# Side-chain edits in a minibinder against a DUF5069 protein

The target was a DUF5069 domain-containing protein from Nitrospirota. Its site combined hydrophobic helical surfaces, exposed loops and several basic side chains.

Target sequence: MKLRRPQEELAGCSWLARIVDKVWASQQSDFPLLYRLSLGSPIGIDGFFLRHFKMTFRHFREAVLETRNDENLAQWFLSQPGVNAATITKWNKDGPKLGTSGYPGSMLLHIMKWFVYPKALKQPVNSLFEIIEQDEAP

Starting 88-residue minibinder: QLKSALKKAIEEFEKLQKKFTDLFDKIIELKLKNKNSKKEKLKLKRLELILEKMEKELFYAMIPVLKVLKKLEEEEEEEEKKKKKKKK

The predicted pose of the binder on its target:
């Protein structure tokens, strides 16, 4: 099962394509446990994303399933009260920095390095986006 | 054994995650109403402090899940090494 990369944009917004893919993947019987635990999780990137845009996971998940495709979801996303050019620009700047010094997520990055992505212990990986990209690189 | 321990660890994590997400959803709904009197702003700050404490509890509940998963992954790697040695 492959999700779009963290940096891949939907509606001009990084991470959105990936969280959409996780919602669809959650409809499959072979949904991986780590994706299940991370989906909409308040202590993961999904949670930071949803808090930033002032969305609940329940409303987001419903929107993904009801809109059924990227084009309709993008229209829904751009219509949300917490979503505008400024909040998208800020997310695209700050989101990729989650886990780095001065940004939220450093505890999660440490846990992920030690328990989930041990290959990252040997590399200078400093953000949550980077650890996912490194683990999923071909 | 490891699979039973994993099931129990996941159940505890998901129980705490539900409590957290219910509170988080409530906080978001309050923020979106734009009816934030001085009394409601104080309530919102109080709820956010509770959420911060729950976040730490949730991280701690995740550790047992990841420890058991790491052990299961190590067992699978050792079995694959044994199969490769037999083929050589």
């Amino acid at each position: 099962m492959k999700l779009r990369r963290p940096q891949e944009e939907l509606a001009g917004c990084s991470w959105l394509a990936r969280i959409v893919d996780k919602v669809w993947a959650s409809q499959q019987s072979d949904f991986p446990l780590l994706y299940r635990l991370s989906l909409g999780s308040p202590i993961g990137i999904d949670g930071f994303f949803l808090r930033h845009f002032k969305m609940t996971f329940r409303h987001f998940r419903e929107a993904v399933l009801e809109t059924r495709n990227d084009e309709n979801l993008a229209q829904w996303f751009l219509s949300q009260p917490g979503v505008n050019a400024a909040t998208i620009t800020k997310w695209n700047k700050d989101g990729p920095k989650l886990g780095t010094s001065g940004y939220p997520g450093s505890m999660l990055l440490h846990i992920m390095k030690w328990f989930v992505y041990p290959k990252a212990l040997k590399q200078p990986v400093n953000s949550l986006f980077e650890i996912i990209e490194q683990d999923e690189a071909p | 054994q490891l699979k039973s321990a994993l099931k129990k660890a996941i159940e505890e994590f998901e129980k705490l995650q539900k409590k957290f997400t219910d509170l988080f959803d409530k906080i978001i709904e309050l923020k979106l109403k734009n009816k934030n009197s001085k009394k409601e702003k104080l309530k919102l700050k109080r709820l956010e402090l509770i959420l911060e404490k729950m976040e730490k509890e949730l991280f701690y509940a995740m550790i047992p899940v990841l420890k058991v998963l790491k052990k299961l992954e190590e067992e699978e790697e050792e079995e694959e090494k044994k199969k490769k040695k037999k083929k050589k």

Every statement about binding here rests on computed structures and outcomes rather than on experiments. Two binder helices faced the site, and each mutant was made from the current lead, the best design so far. Edited residues belong to the binder, and their contact partners to the target.

## Contacts along both binder helices

L6I/L69S altered Leu6, which grazed target Leu33, and Leu69, which packed against it. Scoring placed the mutant below the starting design. Ile6 made no lasting contact, Ser69 only brushed Leu33 and Leu34, and binder Leu66 left target Phe115. Reduced hydrophobic cover may have contributed.

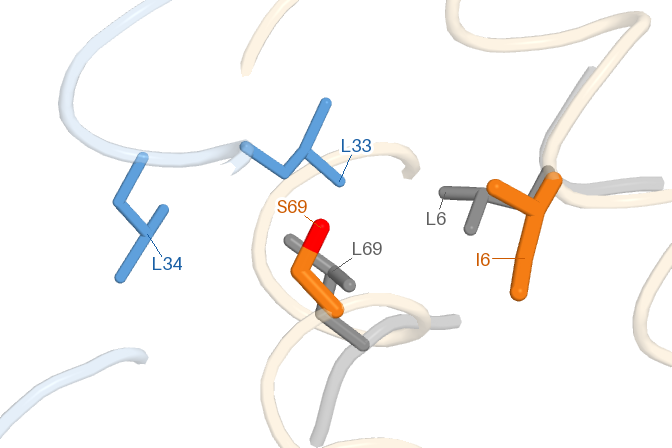
L6I/L69S near target Leu33 and Leu34, with old side chains gray, new ones orange and target residues blue. Throughout, dashed lines are the polar contacts of just the one model drawn; the text follows the consensus of the predictions, so the two can differ.

L6I/F24R/E55A replaced Leu6 again, along with Phe24, which lay against target Arg51, and Glu55, which grazed Ile43. Once these edits were introduced, predicted binding weakened. No reliable pose emerged, so repulsion between binder Arg24 and target Arg51 remained only a possibility.

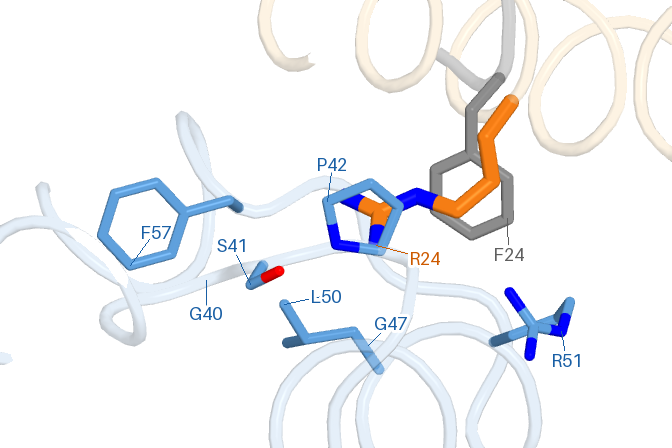
F24R near target Pro42, Leu50 and Arg51.

L6Q/L32F changed Leu6, at the edge of target Leu33, and Leu32, which rested on Lys54 and Pro81. The prediction showed essentially no change from the current lead, which was retained. Gln6 had no stable partner and Phe32 kept the leucine's contacts, so the ring apparently added little.

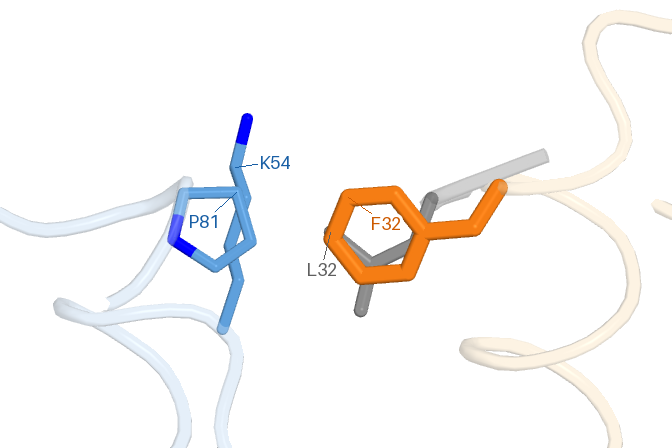
L32F beside target Lys54 and Pro81.

D25N/I28W/F59R replaced Asp25, salt-bridged to target Arg58; Ile28, against Lys54 and Thr56; and Phe59, among Ile43, Met107, Leu108 and Ile111. This mutant was dropped, with far worse predicted binding. It could not be placed reliably. A charge in that hydrophobic patch was a plausible cause, as was the tryptophan's bulk.

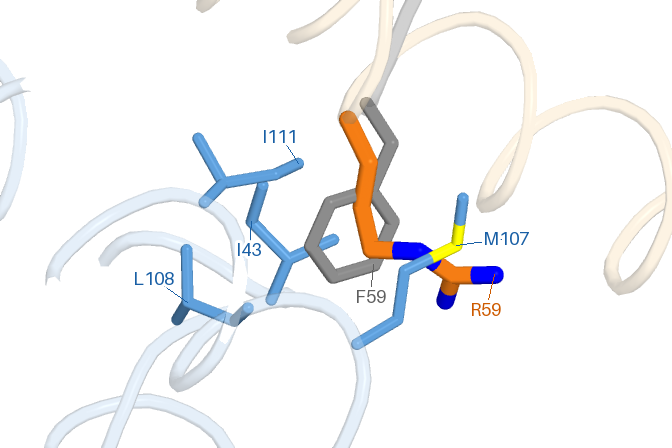
F59R among target Ile43, Met107, Leu108 and Ile111.

I10D/D25L changed Ile10, which packed against target Leu33, and Asp25, which touched Thr56 and Arg58. The modelled outcome was a greatly destabilized complex. No dependable pose was found, perhaps because aspartate is costly to strip of water beside a leucine.

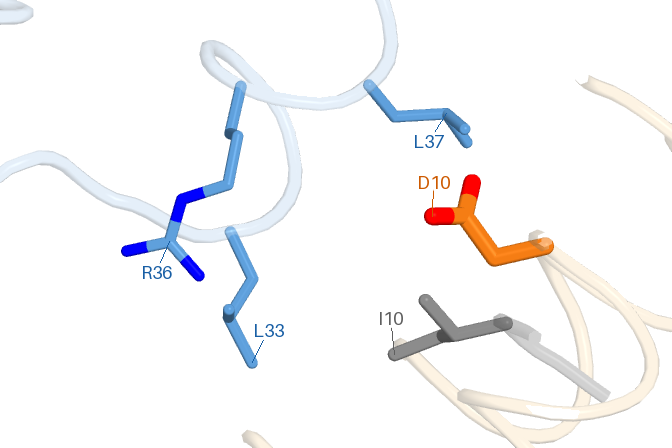
I10D near target Leu33, Arg36 and Leu37.

## The target's Ser41 loop and its surroundings

F13Y/Q17K/I63V altered Phe13, against target Leu37 and Ile43; Gln17, hydrogen-bonded to Ser41; and Ile63, which brushed Phe115. Scoring put this mutant above the current lead, and all three edits were carried forward. Tyr13 kept its packing on Leu37 and hydrogen-bonded to that residue's backbone and to Ser41. Lys17 bonded to the backbone of Arg36 and Leu39, while Val63 only grazed Ile111. The new hydrogen bonds probably helped, since exposed backbone carbonyls suit hydroxyl and amine donors, though no edit was isolated.

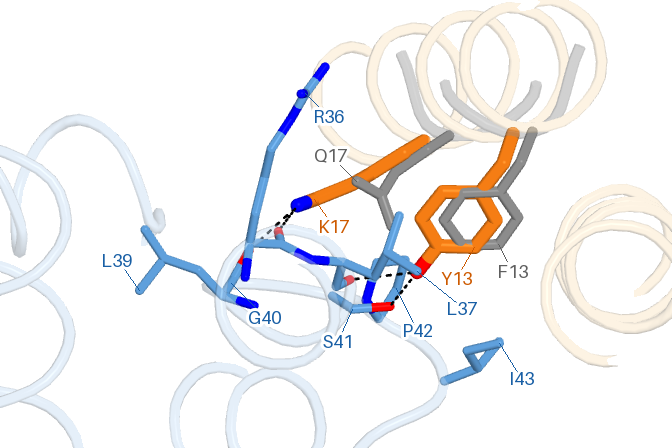
F13Y/Q17K with target Arg36, Leu37, Leu39 and Ser41.

Y13M/L58Q replaced that hydrogen-bonding tyrosine and Leu58, which sat on target Pro42 and Ile43. With these edits, the design became a weaker predicted binder. Met13 touched Leu37 without hydrogen bonds, and Gln58 kept only Ile43, suggesting losses in both polar anchoring and nonpolar packing.

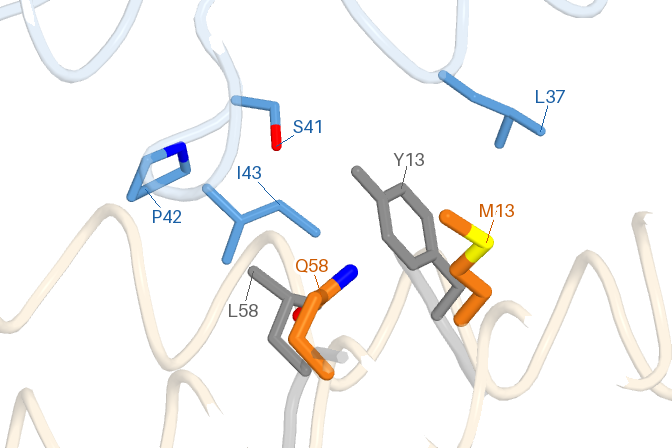
Y13M/L58Q with target Leu37, Ser41, Pro42 and Ile43.

Y13E/F59H changed Tyr13, at target Leu37 and Ser41, and Phe59, in the patch around Leu108. The computed result was a large regression. Glu13 scarcely reached Leu37, His59 lost Leu108, and binder Lys17 lost its bonds to the target backbone. Both replacements were probably too polar for their surroundings.

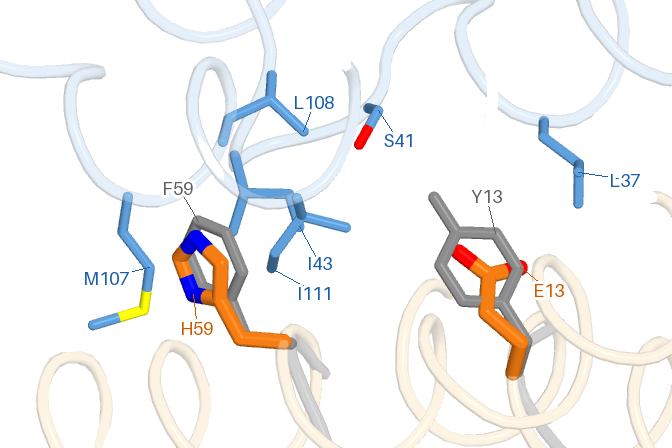
Y13E/F59H with target Leu37, Ile43, Met107 and Ile111.

D25E/I28M/L69S altered Asp25, paired with target Arg58; Ile28, on Lys54 and Thr56; and Leu69, on Leu33. The mutant brought no clear predicted gain or loss and was set aside. Glu25 and Met28 preserved the earlier contacts, while Ser69 loosened from Leu33 and binder Val65 gained target Leu37. Leu69 thus seemed dispensable in this setting.

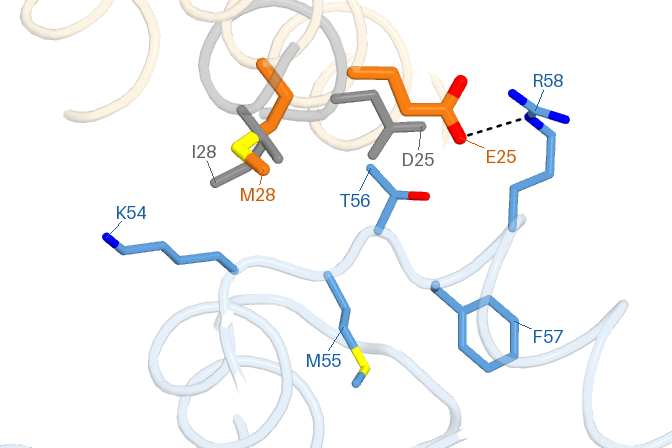
D25E/I28M beside target Lys54, Thr56 and Arg58.

## Around target Leu33, Pro42 and Arg51

I10M/F24N/E55D replaced Ile10, on target Leu33; Phe24, on Arg51; and Glu55, loosely touching Pro42, Ile43 and Arg51. The edits left predicted stability about unchanged and were not kept. Met10 extended its reach to Arg36 and Leu37, Asn24 still met Arg51, and Asp55 grazed Ile43. Either each edit was tolerated or their effects cancelled.

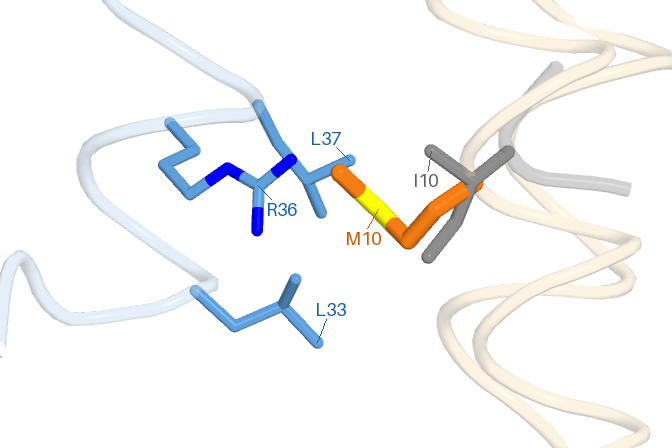
I10M with target Leu33, Arg36 and Leu37.

E55R/K87F/K88L changed the loosely engaged Glu55 and two terminal lysines with no stable target contact. Scoring ranked the mutant above the current lead, which it replaced. Arg55 packed against Pro42, despite lying near the like charge of target Arg51, while Phe87 and Leu88 stayed unengaged. Packing by arginine's aliphatic stem was a plausible explanation, although the terminal edits could not be excluded.

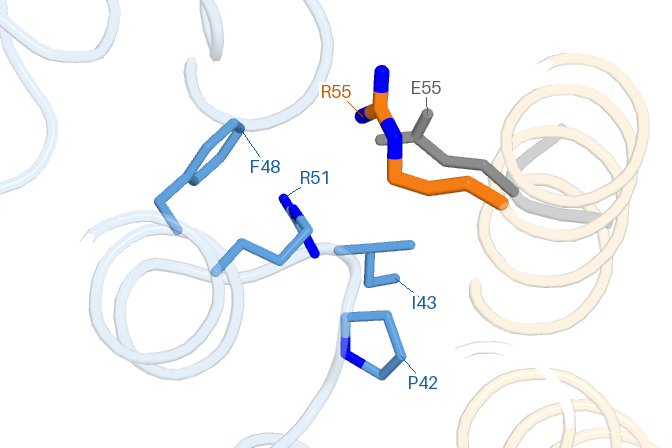
E55R near target Pro42, Ile43, Phe48 and Arg51.

I10E/L58E/M62Q replaced Ile10, on target Leu33; Leu58, on Pro42 and Ile43; and Met62, on Leu37 and Ile43. Once the edits were made, predicted binding became far weaker. Glu10 formed a salt bridge to Arg36 and Glu58 a hydrogen bond to Ser41, but Gln62 made only faint contact, the binder shifted, and its Tyr13 lost target Ser41. The new polar pairs apparently could not repay the loss of hydrophobic surface.

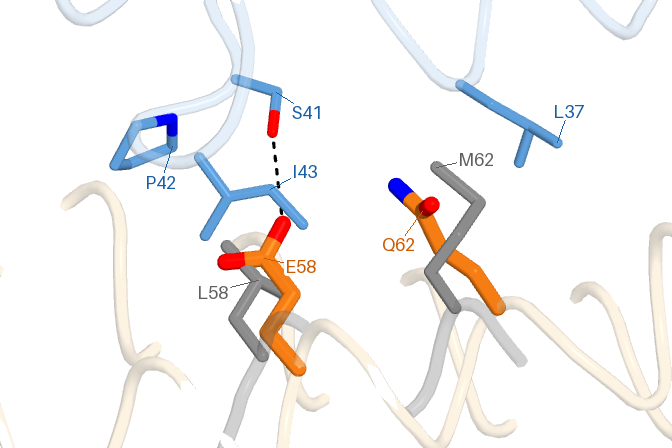
L58E/M62Q with target Leu37, Ser41, Pro42 and Ile43.

F20L/R55M exchanged two residues that both rested on target Pro42. The edits stabilized the modelled complex and were carried forward. Leu20 kept Pro42, Met55 covered Pro42 and Ile43, and binder Phe24 also reached Pro42. Methionine may have supplied packing without repelling target Arg51. Binder Asp25 lost its salt bridge to target Arg58, suggesting that this pair was not essential.

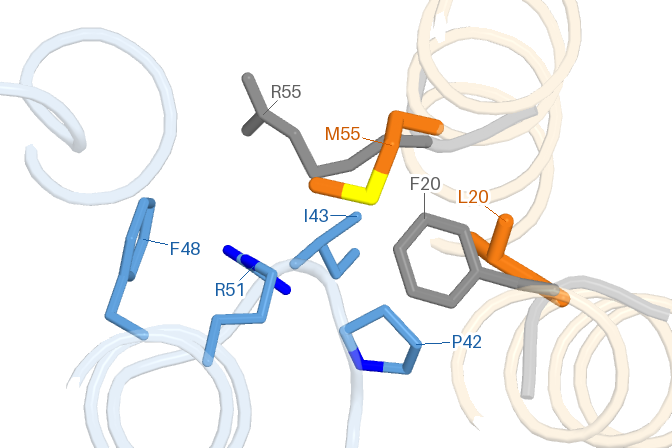
F20L/R55M with target Pro42, Ile43, Phe48 and Arg51.

## Surfaces on either side of the loop

I10V/Y13W altered Ile10, against target Leu33, and Tyr13, bonded to Leu37 and Ser41. The prediction was a regression from the current lead. Val10 touched Leu33 and Leu37, while Trp13 lay on Leu37 without the tyrosine's hydrogen bonds. As with methionine and glutamate here, the missing hydroxyl was a likely cost.

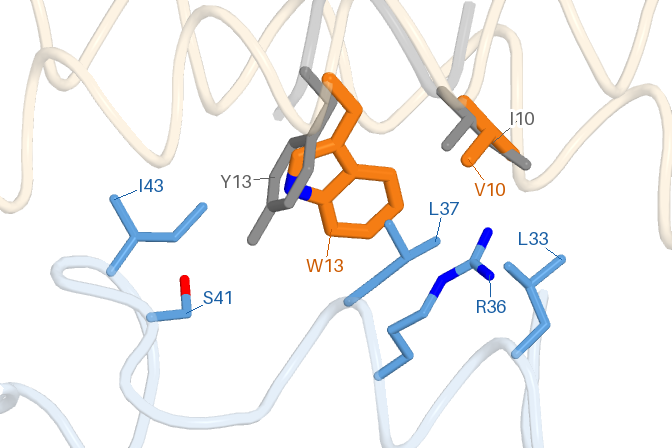
I10V/Y13W with target Leu33, Leu37 and Ser41.

K31Q/F59M changed Lys31, which had no steady partner, and Phe59, against target Ile43, Met107, Leu108 and Ile111. This mutant was kept, with better predicted binding. Gln31 brushed Lys54, and Met59 held the same patch apart from Ile111. Binder Phe24 gained target Gly47 and Leu50, and binder Ile28 gained target Arg51. A flexible, still nonpolar side chain may have let the helices settle, although the two edits were not separated.

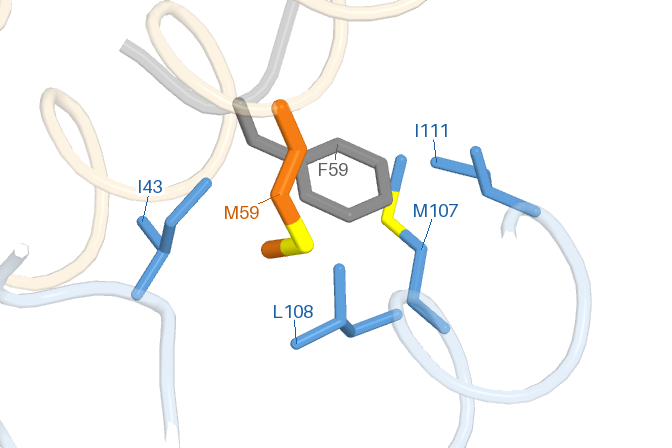
F59M among target Ile43, Met107, Leu108 and Ile111.

L20E/I28V replaced Leu20, on target Pro42, and Ile28, on target Arg51, Lys54, Met55 and Thr56. The computed outcome was a less stable complex. Glu20 hardly touched Pro42, Val28 fell short of Arg51, and binder Phe24 left Pro42. Both the added charge and the shorter side chain probably thinned the packing.

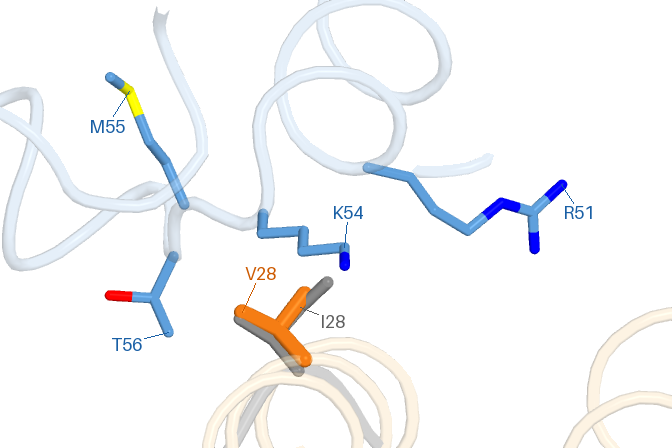
I28V beside target Arg51, Lys54, Met55 and Thr56.

I10V/L20E/D25E changed the residues touching target Leu33, Pro42 and Thr56, respectively. Scoring placed the mutant below the current lead. Val10 kept Leu33 and Glu25 restored the salt bridge to Arg58, but Glu20 again hardly met Pro42, and binder Phe24 lost Pro42 and Gly47. The recurrence suggested that glutamate suited the proline surface poorly.

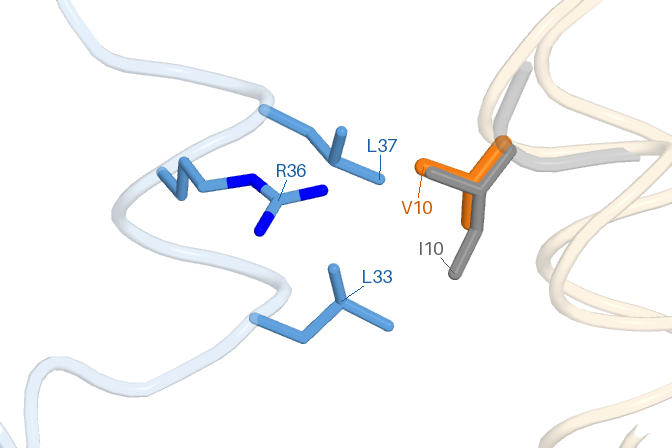
I10V with target Leu33, Arg36 and Leu37.

## The whole interface

The best design was the K31Q/F59M mutant, which differed from the start by F13Y/Q17K/F20L/K31Q/E55M/F59M/I63V/K87F/K88L. It was predicted to bind far better than the starting design, with a confidently modelled interface.

Final sequence: QLKSALKKAIEEYEKLKKKLTDLFDKIIELQLKNKNSKKEKLKLKRLELILEKMMKELMYAMVPVLKVLKKLEEEEEEEEKKKKKKFL

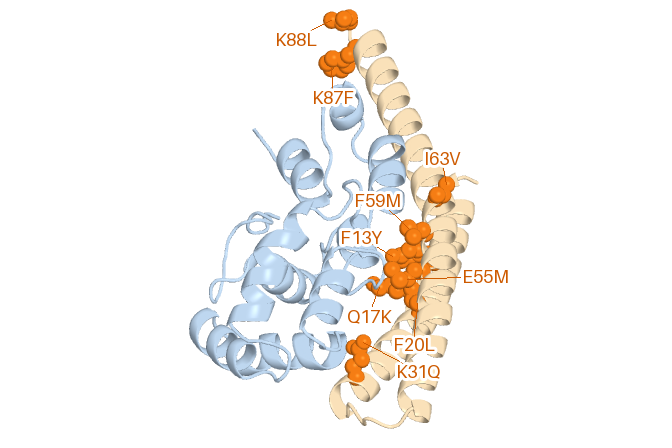
The final complex, with the target pale blue, the binder pale orange and side chains that differ from the start as orange spheres.

The predictions favored hydrogen-bond donors beside a broad nonpolar face, although edits always came in groups and single-position preferences remain inferences. On the first binder helix, Tyr13 and Lys17 anchored the target stretch from Arg36 to Ser41. Binder Ile10 covered target Leu33, Leu20 and Phe24 covered Pro42, and Ile28 reached from Arg51 to Thr56. On the second binder helix, the predictions favored nonpolar Met55, Leu58 and Met59 around target Ile43, with Met59 and Met62 meeting target Leu108.

They disfavored mutants that replaced Tyr13, put acids at binder positions 10, 20 or 58, or put arginine or histidine at 59. Added salt bridges did not compensate when hydrophobic side chains at the interface were given up.